Interviewer: The target is a dinitrogenase iron-molybdenum cofactor biosynthesis domain-containing protein from Methanobacteriaceae: MVLLCVPSLDKDGLKGNLSQHLGKTPYFVLINWEDEQIENFQVIESKSKHLGGAMTPGEFIAGSGANKLLCGNLGPKAVHMLQNAGIEVYVGASGTVIEALQSWSEGKLKLASMDNACSEGHD

The starting design is a 66-residue minibinder: DDKEFYEKAIIFFYNRASRKNKKLKNSKEAKEIFEEKLKSLEKIKTEEEYVEVFVEFQRKLRELRK

Predicted structure:
Amino acid sequence: MVLLCVPSLDKDGLKGNLSQHLGKTPYFVLINWEDEQIENFQVIESKSKHLGGAMTPGEFIAGSGANKLLCGNLGPKAVHMLQNAGIEVYVGASGTVIEALQSWSEGKLKLASMDNACSEGHD
Amino acid sequence: DDKEFYEKAIIFFYNRASRKNKKLKNSKEAKEIFEEKLKSLEKIKTEEEYVEVFVEFQRKLRELRK
């Protein structure tokens, strides 16, 4: 069973716009992926520390049961935090939640590492 | 618009299902479900209705696989 997490700027579910700022993401969409289809999905409100919650984004996402995060670009500290929480991070998504899922399902997102996350710290 | 969004989503997942599963590739039942759900999008207006059609489409394809 695969439970995917996608950060979203709004509560519009599969149509939601992808959030680029994990720590300040107001919503997450949890997608249960089974047998090459969406089994179900739900929108949850973030309880991260930056939004007044008691948890890091990684702790919040791990507590949801998700084991994969689909996102745009993340810095190396965010990737490290998520990997330490046992979450595989896929980067390179854009557009909407469903577009991130579609890209992931087709192998178009990259599994993040410290190498592919590092370059953004210089510019 | 909402109709176009869900139409594209149904097409994507139908094509993917047909490509990934031999039981579905030339299935008359899968094609009938696909065509029925696309027609349903023309008769509805609300986001809740669109999501319901899409989720039911996913469920029906998954059942045919089994």
């Amino acid at each position: 069973m695969v439970l995917l997490c996608v950060p979203s700027l709004d509560k519009d579910g599969l149509k939601g716009n992808l959030s680029q700022h994990l720590g300040k993401t107001p919503y997450f969409v949890l997608i249960n992926w089974e047998d090459e289809q969406i089994e179900n999905f739900q929108v949850i409100e973030s309880k991260s520390k930056h939004l007044g919650g008691a948890m890091t984004p990684g702790e919040f996402i791990a507590g949801s049961g998700a084991n994969k995060l689909l996102c745009g670009n993340l810095g190396p500290k965010a990737v490290h935090m998520l990997q330490n929480a046992g979450i595989e991070v896929y980067v390179g998504a854009s557009g909407t939640v469903i577009e991130a899922l579609q890209s992931w399902s087709e192998g178009k997102l990259k599994l993040a590492s410290m190498d592919n996350a590092c370059s953004e710290g210089h510019d | 618009d909402d109709k176009e969004f869900y139409e594209k989503a149904i097409i994507f997942f139908y094509n993917r299902a047909s490509r990934k599963n031999k039981k579905l590739k030339n299935s008359k039942e899968a094609k009938e479900i696909f065509e029925e759900k696309l027609k349903s999008l023309e008769k509805i207006k609300t986001e809740e209705e669109y999501v319901e059609v899409f989720v039911e489409f996913q469920r029906k394809l998954r059942e045919l696989r089994k």

Where do they meet?

Designer: The binder's first helix lies against target helix residues I98, Q102, S105 and E106, and also reaches L14, K15, W33, E36 and I38. Its third helix follows the target's loop and strand from D35 to F41. All structures and binding changes here are computed predictions, not laboratory measurements.

Interviewer: Is the binder replacement F12→K an upgrade?

Designer: No, it is predicted to be a large downgrade. F12, on the first helix, rests against target Q102 and E106. With lysine, the binder has no reliable placement. A positive charge might seem suited to E106, but apparently cannot substitute for the ring's broad surface.

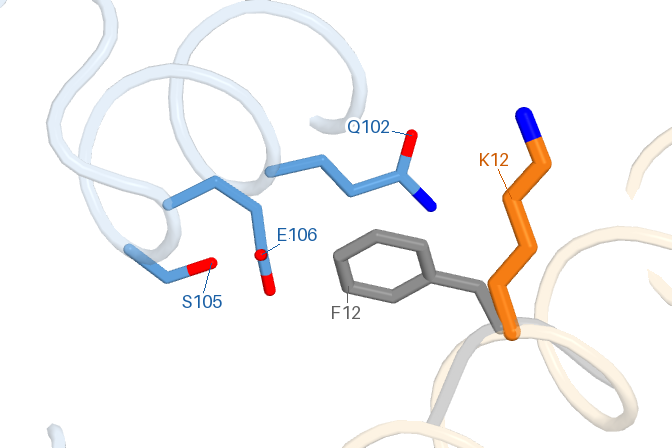
F12→K overlaid on the earlier pose, with the old side chain gray, the new one orange, and target Q102, S105 and E106 blue. In every panel, a dashed line is a polar contact in that particular model; the text goes by what most predictions agree on, which may be fewer bonds.

Interviewer: After A9→E, how well does this design bind?

Designer: Probably about as well as before. A9, on the first helix, only grazes target I98 and Q102. Glutamate leans on I98 and hydrogen-bonds to Q102, while binder K8 gains a salt bridge to target E99. The added contacts bring no clear benefit, so alanine stays.

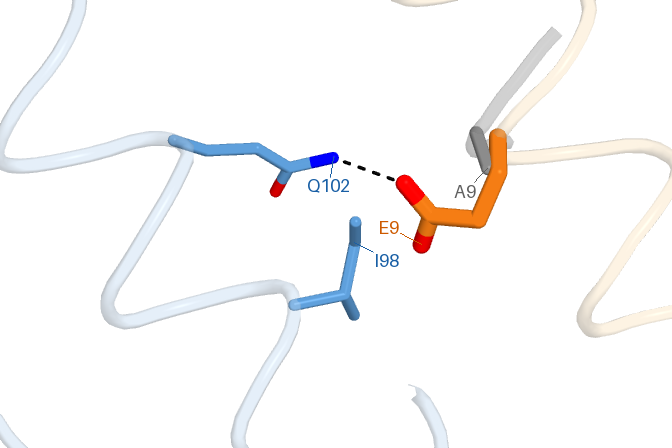
A9→E beside target I98 and Q102.

Interviewer: Does F12→L hurt binding?

Designer: Yes, predicted binding weakens. Leucine keeps contact with target Q102 but loses E106, and binder R16 loses its hydrogen bond to the backbone of target S105. Gains elsewhere do not compensate, suggesting that being hydrophobic is not enough at position 12.

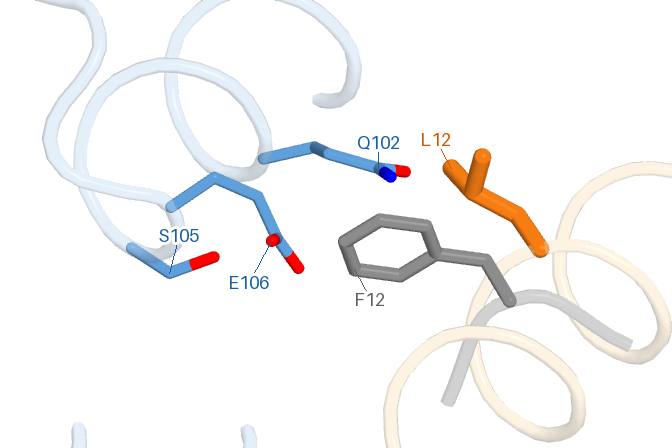
F12→L with target Q102, S105 and E106.

Interviewer: If R62→Y is the only difference from the current lead, does binding stay the same?

Designer: No, it is expected to fall sharply. R62, on the third helix, lies against target D35 and forms a salt bridge with E39. The tyrosine design has no dependable bound arrangement, perhaps because a bulky, neutral ring is a poor partner for this acidic patch.

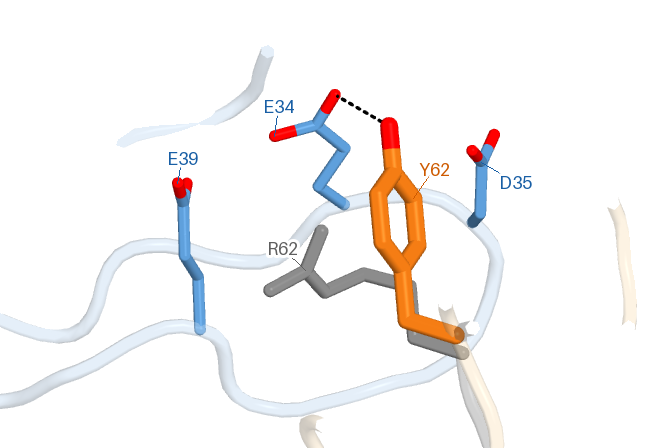
R62→Y near target E34, D35 and E39.

Interviewer: If we introduce K20→R, should we expect improvement?

Designer: Yes, a large improvement is expected. K20, on the first helix, has no consistent target partner, whereas arginine forms a salt bridge with target E36. Binder R16 also settles against target W33. The charge is unchanged, so arginine's reach and broad guanidinium group probably make the difference. This design becomes the current lead.

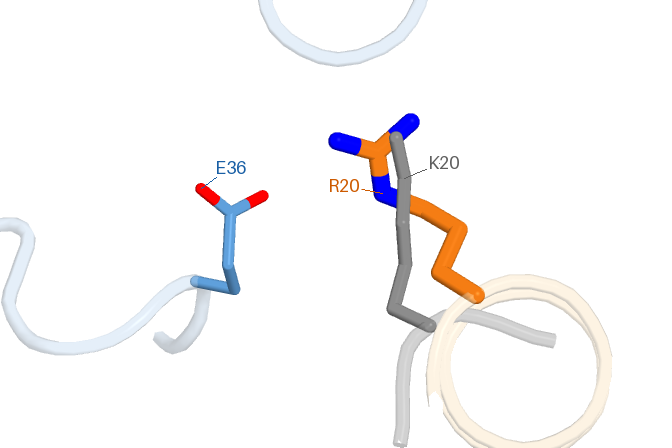
K20→R beside target E36.

Interviewer: What is the expected outcome of F12→S?

Designer: Probably much weaker binding. The ring that covers target Q102 and E106 is gone, and the binder can no longer be placed with confidence. Serine can make hydrogen bonds, but is presumably too small to span that stretch of helix.

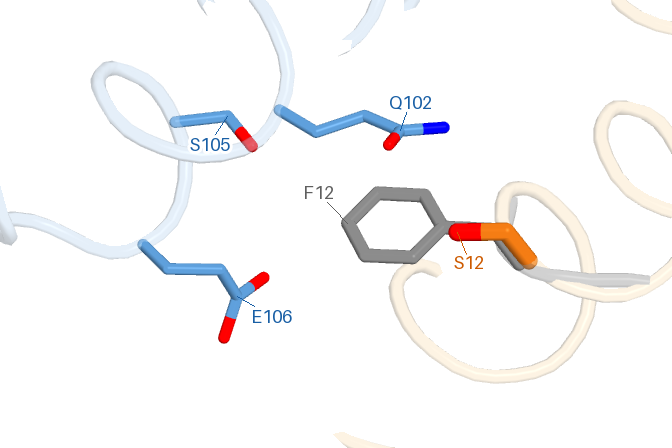
F12→S overlaid on the earlier pose, with target Q102, S105 and E106.

Interviewer: Is R62→Q an upgrade?

Designer: No, a predicted downgrade. Glutamine hydrogen-bonds to target D35 but gives up arginine's salt bridge to E39. Binder R65 also loses its hydrogen bond to the D35 backbone. A neutral polar group seems an incomplete substitute for the charge.

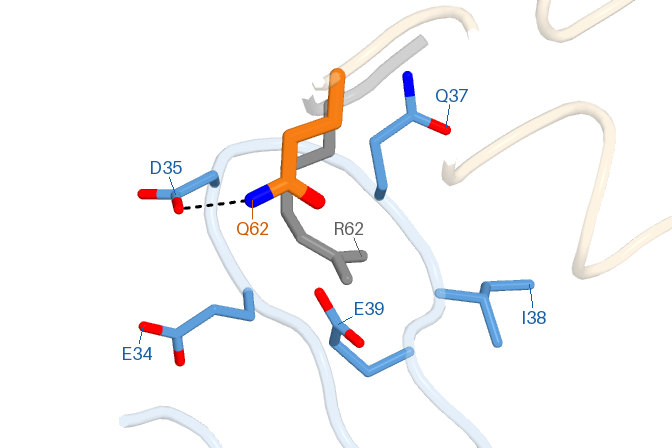
R62→Q among target E34, D35, Q37, I38 and E39.

Interviewer: How well does the binder do after V51→I?

Designer: It is predicted to bind better. Both side chains sit against target F41 from the third helix, and isoleucine's extra carbon may fill the space beside that ring more snugly. Binder L61 also gains contact with target Q37. The current lead now carries K20→R and V51→I.

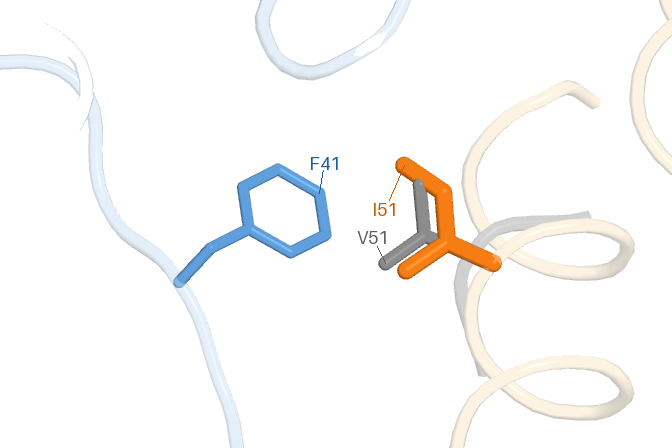
V51→I beside target F41.

Interviewer: Does A9→M hurt binding?

Designer: Yes, the modelled loss is large. Methionine presses against target I98, which alanine only brushes, but other contacts disappear: binder F13 with target Q102, binder F54 with target L14, and a hydrogen bond from binder R16 to target S105. The longer side chain may disturb how the helices sit.

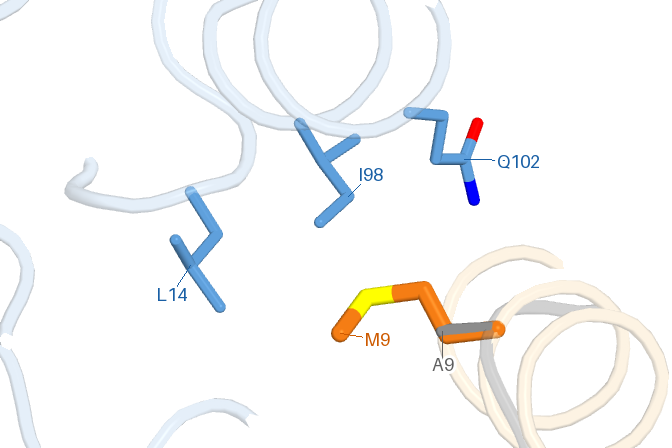
A9→M with target L14, I98 and Q102.

Interviewer: With R62→N as the only change to the current lead, does binding remain the same?

Designer: No, it is predicted to decrease. Arginine here touches target E34 and D35 and pairs with E39. Asparagine hydrogen-bonds to target Q37 and the D35 backbone, but cannot form the salt bridge. Binder R16 and L61 lose contacts too. Charge and reach again appear to matter.

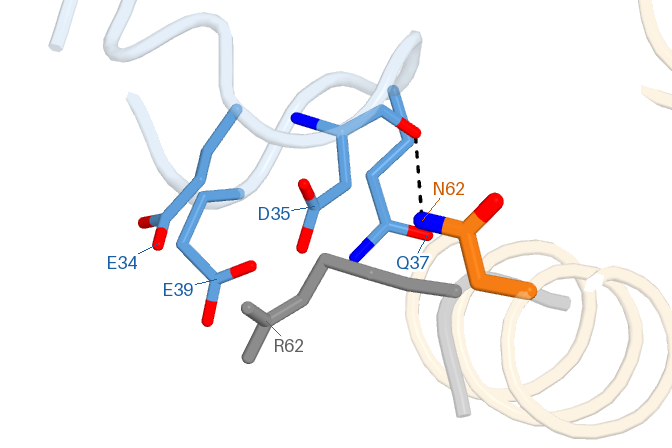
R62→N near target E34, D35, Q37 and E39.

Interviewer: Should we expect F13→L to improve the binder?

Designer: No, expect a steep decline. F13, on the first helix, nestles among target W33, I38 and Q102, between the strands and the helix. With leucine, no trustworthy complex emerges. The smaller, branched side chain probably cannot fill that space as the flat ring does.

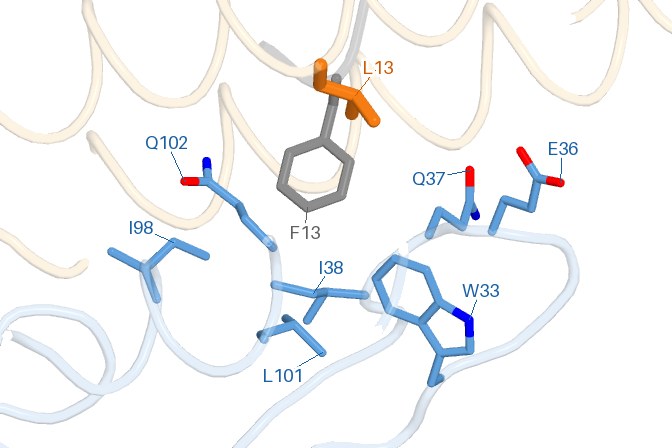
F13→L among target W33, I38, I98, L101 and Q102.

Interviewer: What outcome is expected from R16→K?

Designer: Probably greatly diminished binding. From the first helix, R16 bridges target E36 and E106, lies against W33, and hydrogen-bonds to S105 and the backbones of E36 and S105. Lysine keeps the salt bridges and the S105 backbone bond, but loses W33 and the other hydrogen bonds. Arginine's flat, donor-rich tip seems to supply much more than charge.

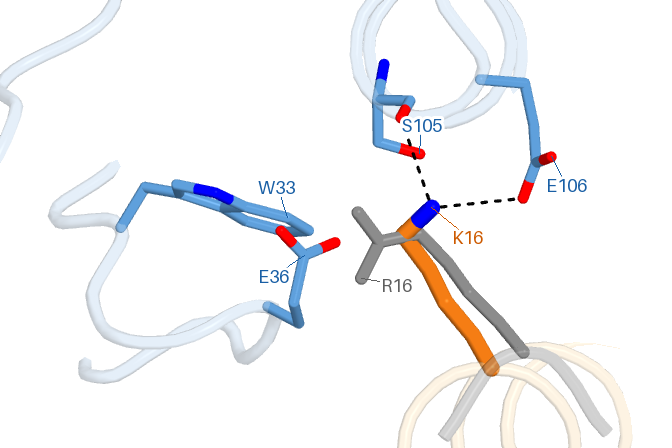
R16→K with target W33, E36, S105 and E106.

Interviewer: Is R62→Y an upgrade on the current lead, with R20 and I51 in place?

Designer: No, it is again a large predicted downgrade. Arginine's contacts with target E34, D35 and E39 give way to an uncertain placement of the whole binder. The improvements elsewhere do not rescue this replacement.

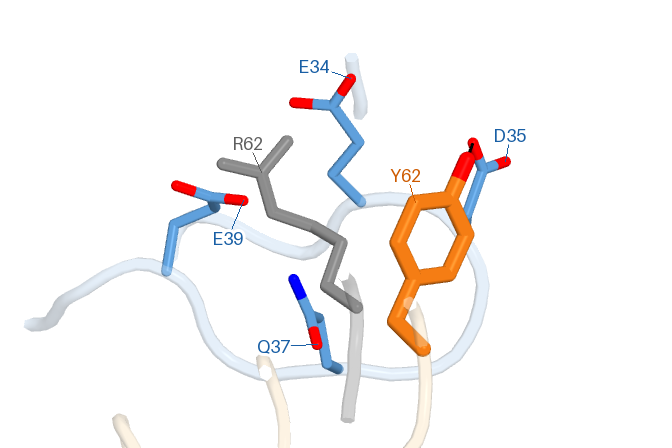
R62→Y beside target E34, D35, Q37 and E39.

Interviewer: After F12→W, how well does the design bind?

Designer: Probably better than before. Tryptophan covers target Q102 and E106 as phenylalanine does, although binder F13 loses contact with Q102 and binder R16 no longer nestles against target S105. The contacts alone do not explain the gain, but a preference for broad aromatic surface would also fit the lysine, leucine and serine results. W12 joins R20 and I51 in the current lead.

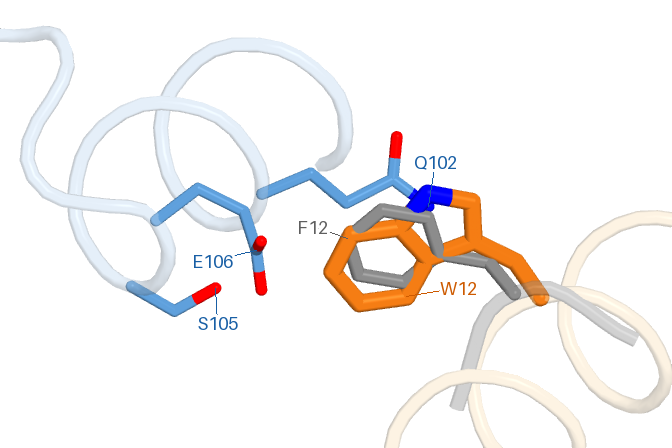
F12→W with target Q102, S105 and E106.

Interviewer: Does R65→Y hurt binding?

Designer: Yes, it is predicted to. R65, near the end of the third helix, hydrogen-bonds to target Q37 and the D35 backbone. Tyrosine only skims that region. Binder K66 gains a salt bridge with D35, which apparently does not cover the loss.

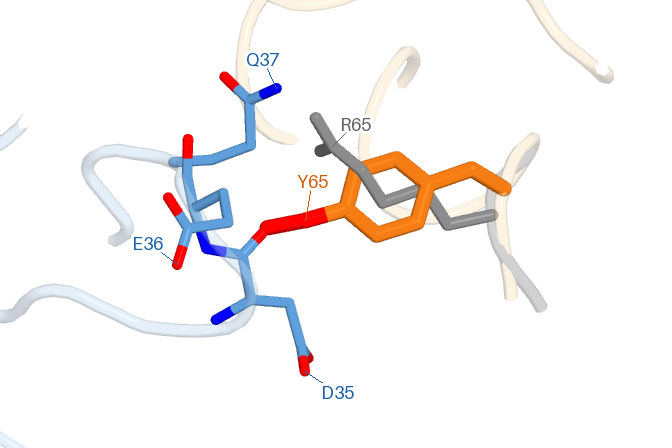
R65→Y near target D35, E36 and Q37.

Interviewer: If L24→I is the only difference, does binding stay the same?

Designer: Yes, predicted binding is about the same. Position 24 lies in a binder loop, where neither side chain makes lasting contact with the target. The current lead keeps leucine.

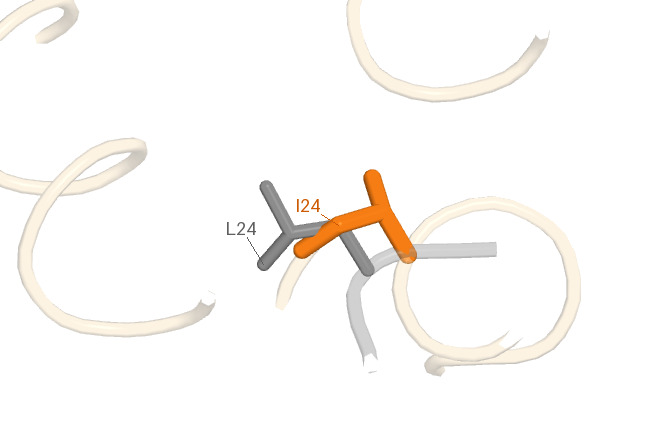
L24→I, with no target residue near enough to be drawn.

Interviewer: If we introduce A9→M now that the binder has W12, should we expect improvement?

Designer: No, expect another large decline. Alanine scarcely reaches target I98, while methionine contacts both I98 and L14. However, binder R16, F54 and L61 lose their respective contacts with target W33, L14 and Q37. F54 parts from L14 in both methionine designs, suggesting that methionine competes with it for space. Size alone seems insufficient as an explanation, since the starting design tolerates glutamate.

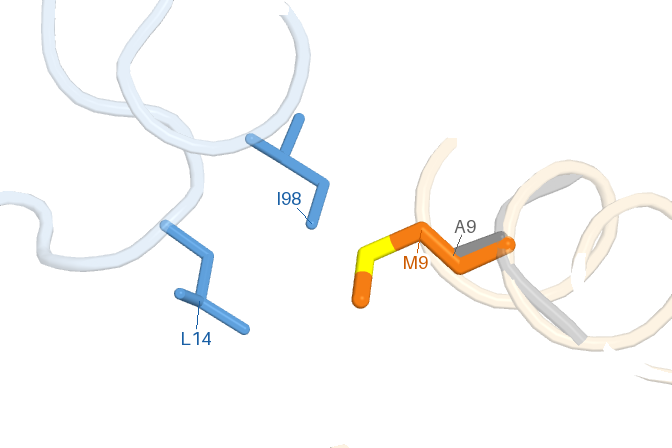
A9→M beside target L14 and I98.

Interviewer: Which design is best overall?

Designer: The one carrying K20→R, V51→I and F12→W. It is predicted to bind far better than the start, with a confidently modelled interface. Its sequence is: DDKEFYEKAIIWFYNRASRRNKKLKNSKEAKEIFEEKLKSLEKIKTEEEYIEVFVEFQRKLRELRK

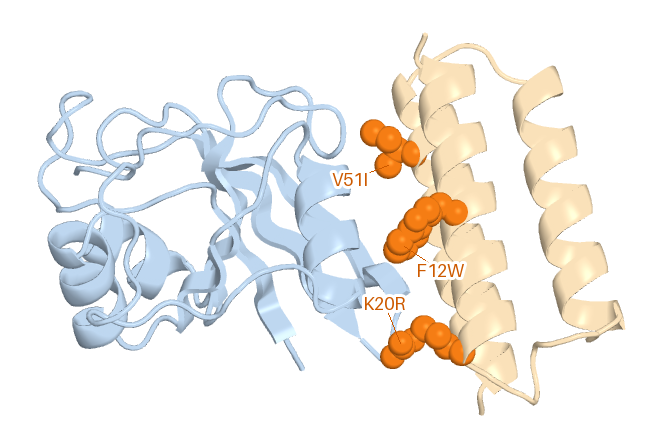
The whole final complex, with the target pale blue, the binder pale orange, and binder side chains W12, R20 and I51 as orange spheres.

Interviewer: What does this target want from a binder?

Designer: The predictions favor aromatic and hydrophobic packing bordered by arginines. On the binder's first helix, that means a broad ring at 12, preferably tryptophan, over target Q102 and E106, and phenylalanine at 13 against target W33 and I38. On the third, isoleucine at 51 suits target F41.

Arginine is favored at binder position 16, linking target E36 to S105 and E106, and at 20, also facing E36. Lysine does much less well at either. Arginine is likewise preferred at binder positions 62 and 65, along the target's acidic stretch from E34 to E39. R62's salt-bridge partner is E34 in the final complex, so the patch may matter more than any one pairing.

Binder F5 and F54 also cover target L14, binder Q58 hydrogen-bonds to target Q37 and the I38 backbone, and binder D2 and E47 pair with target K15, though no replacement tests them.

The predictions argue against giving up the rings at binder positions 12 and 13, putting methionine at 9, or trading arginine for a neutral amide at 62 or tyrosine at 62 or 65. They also suggest weighing any new contact against what it displaces across the rest of the interface.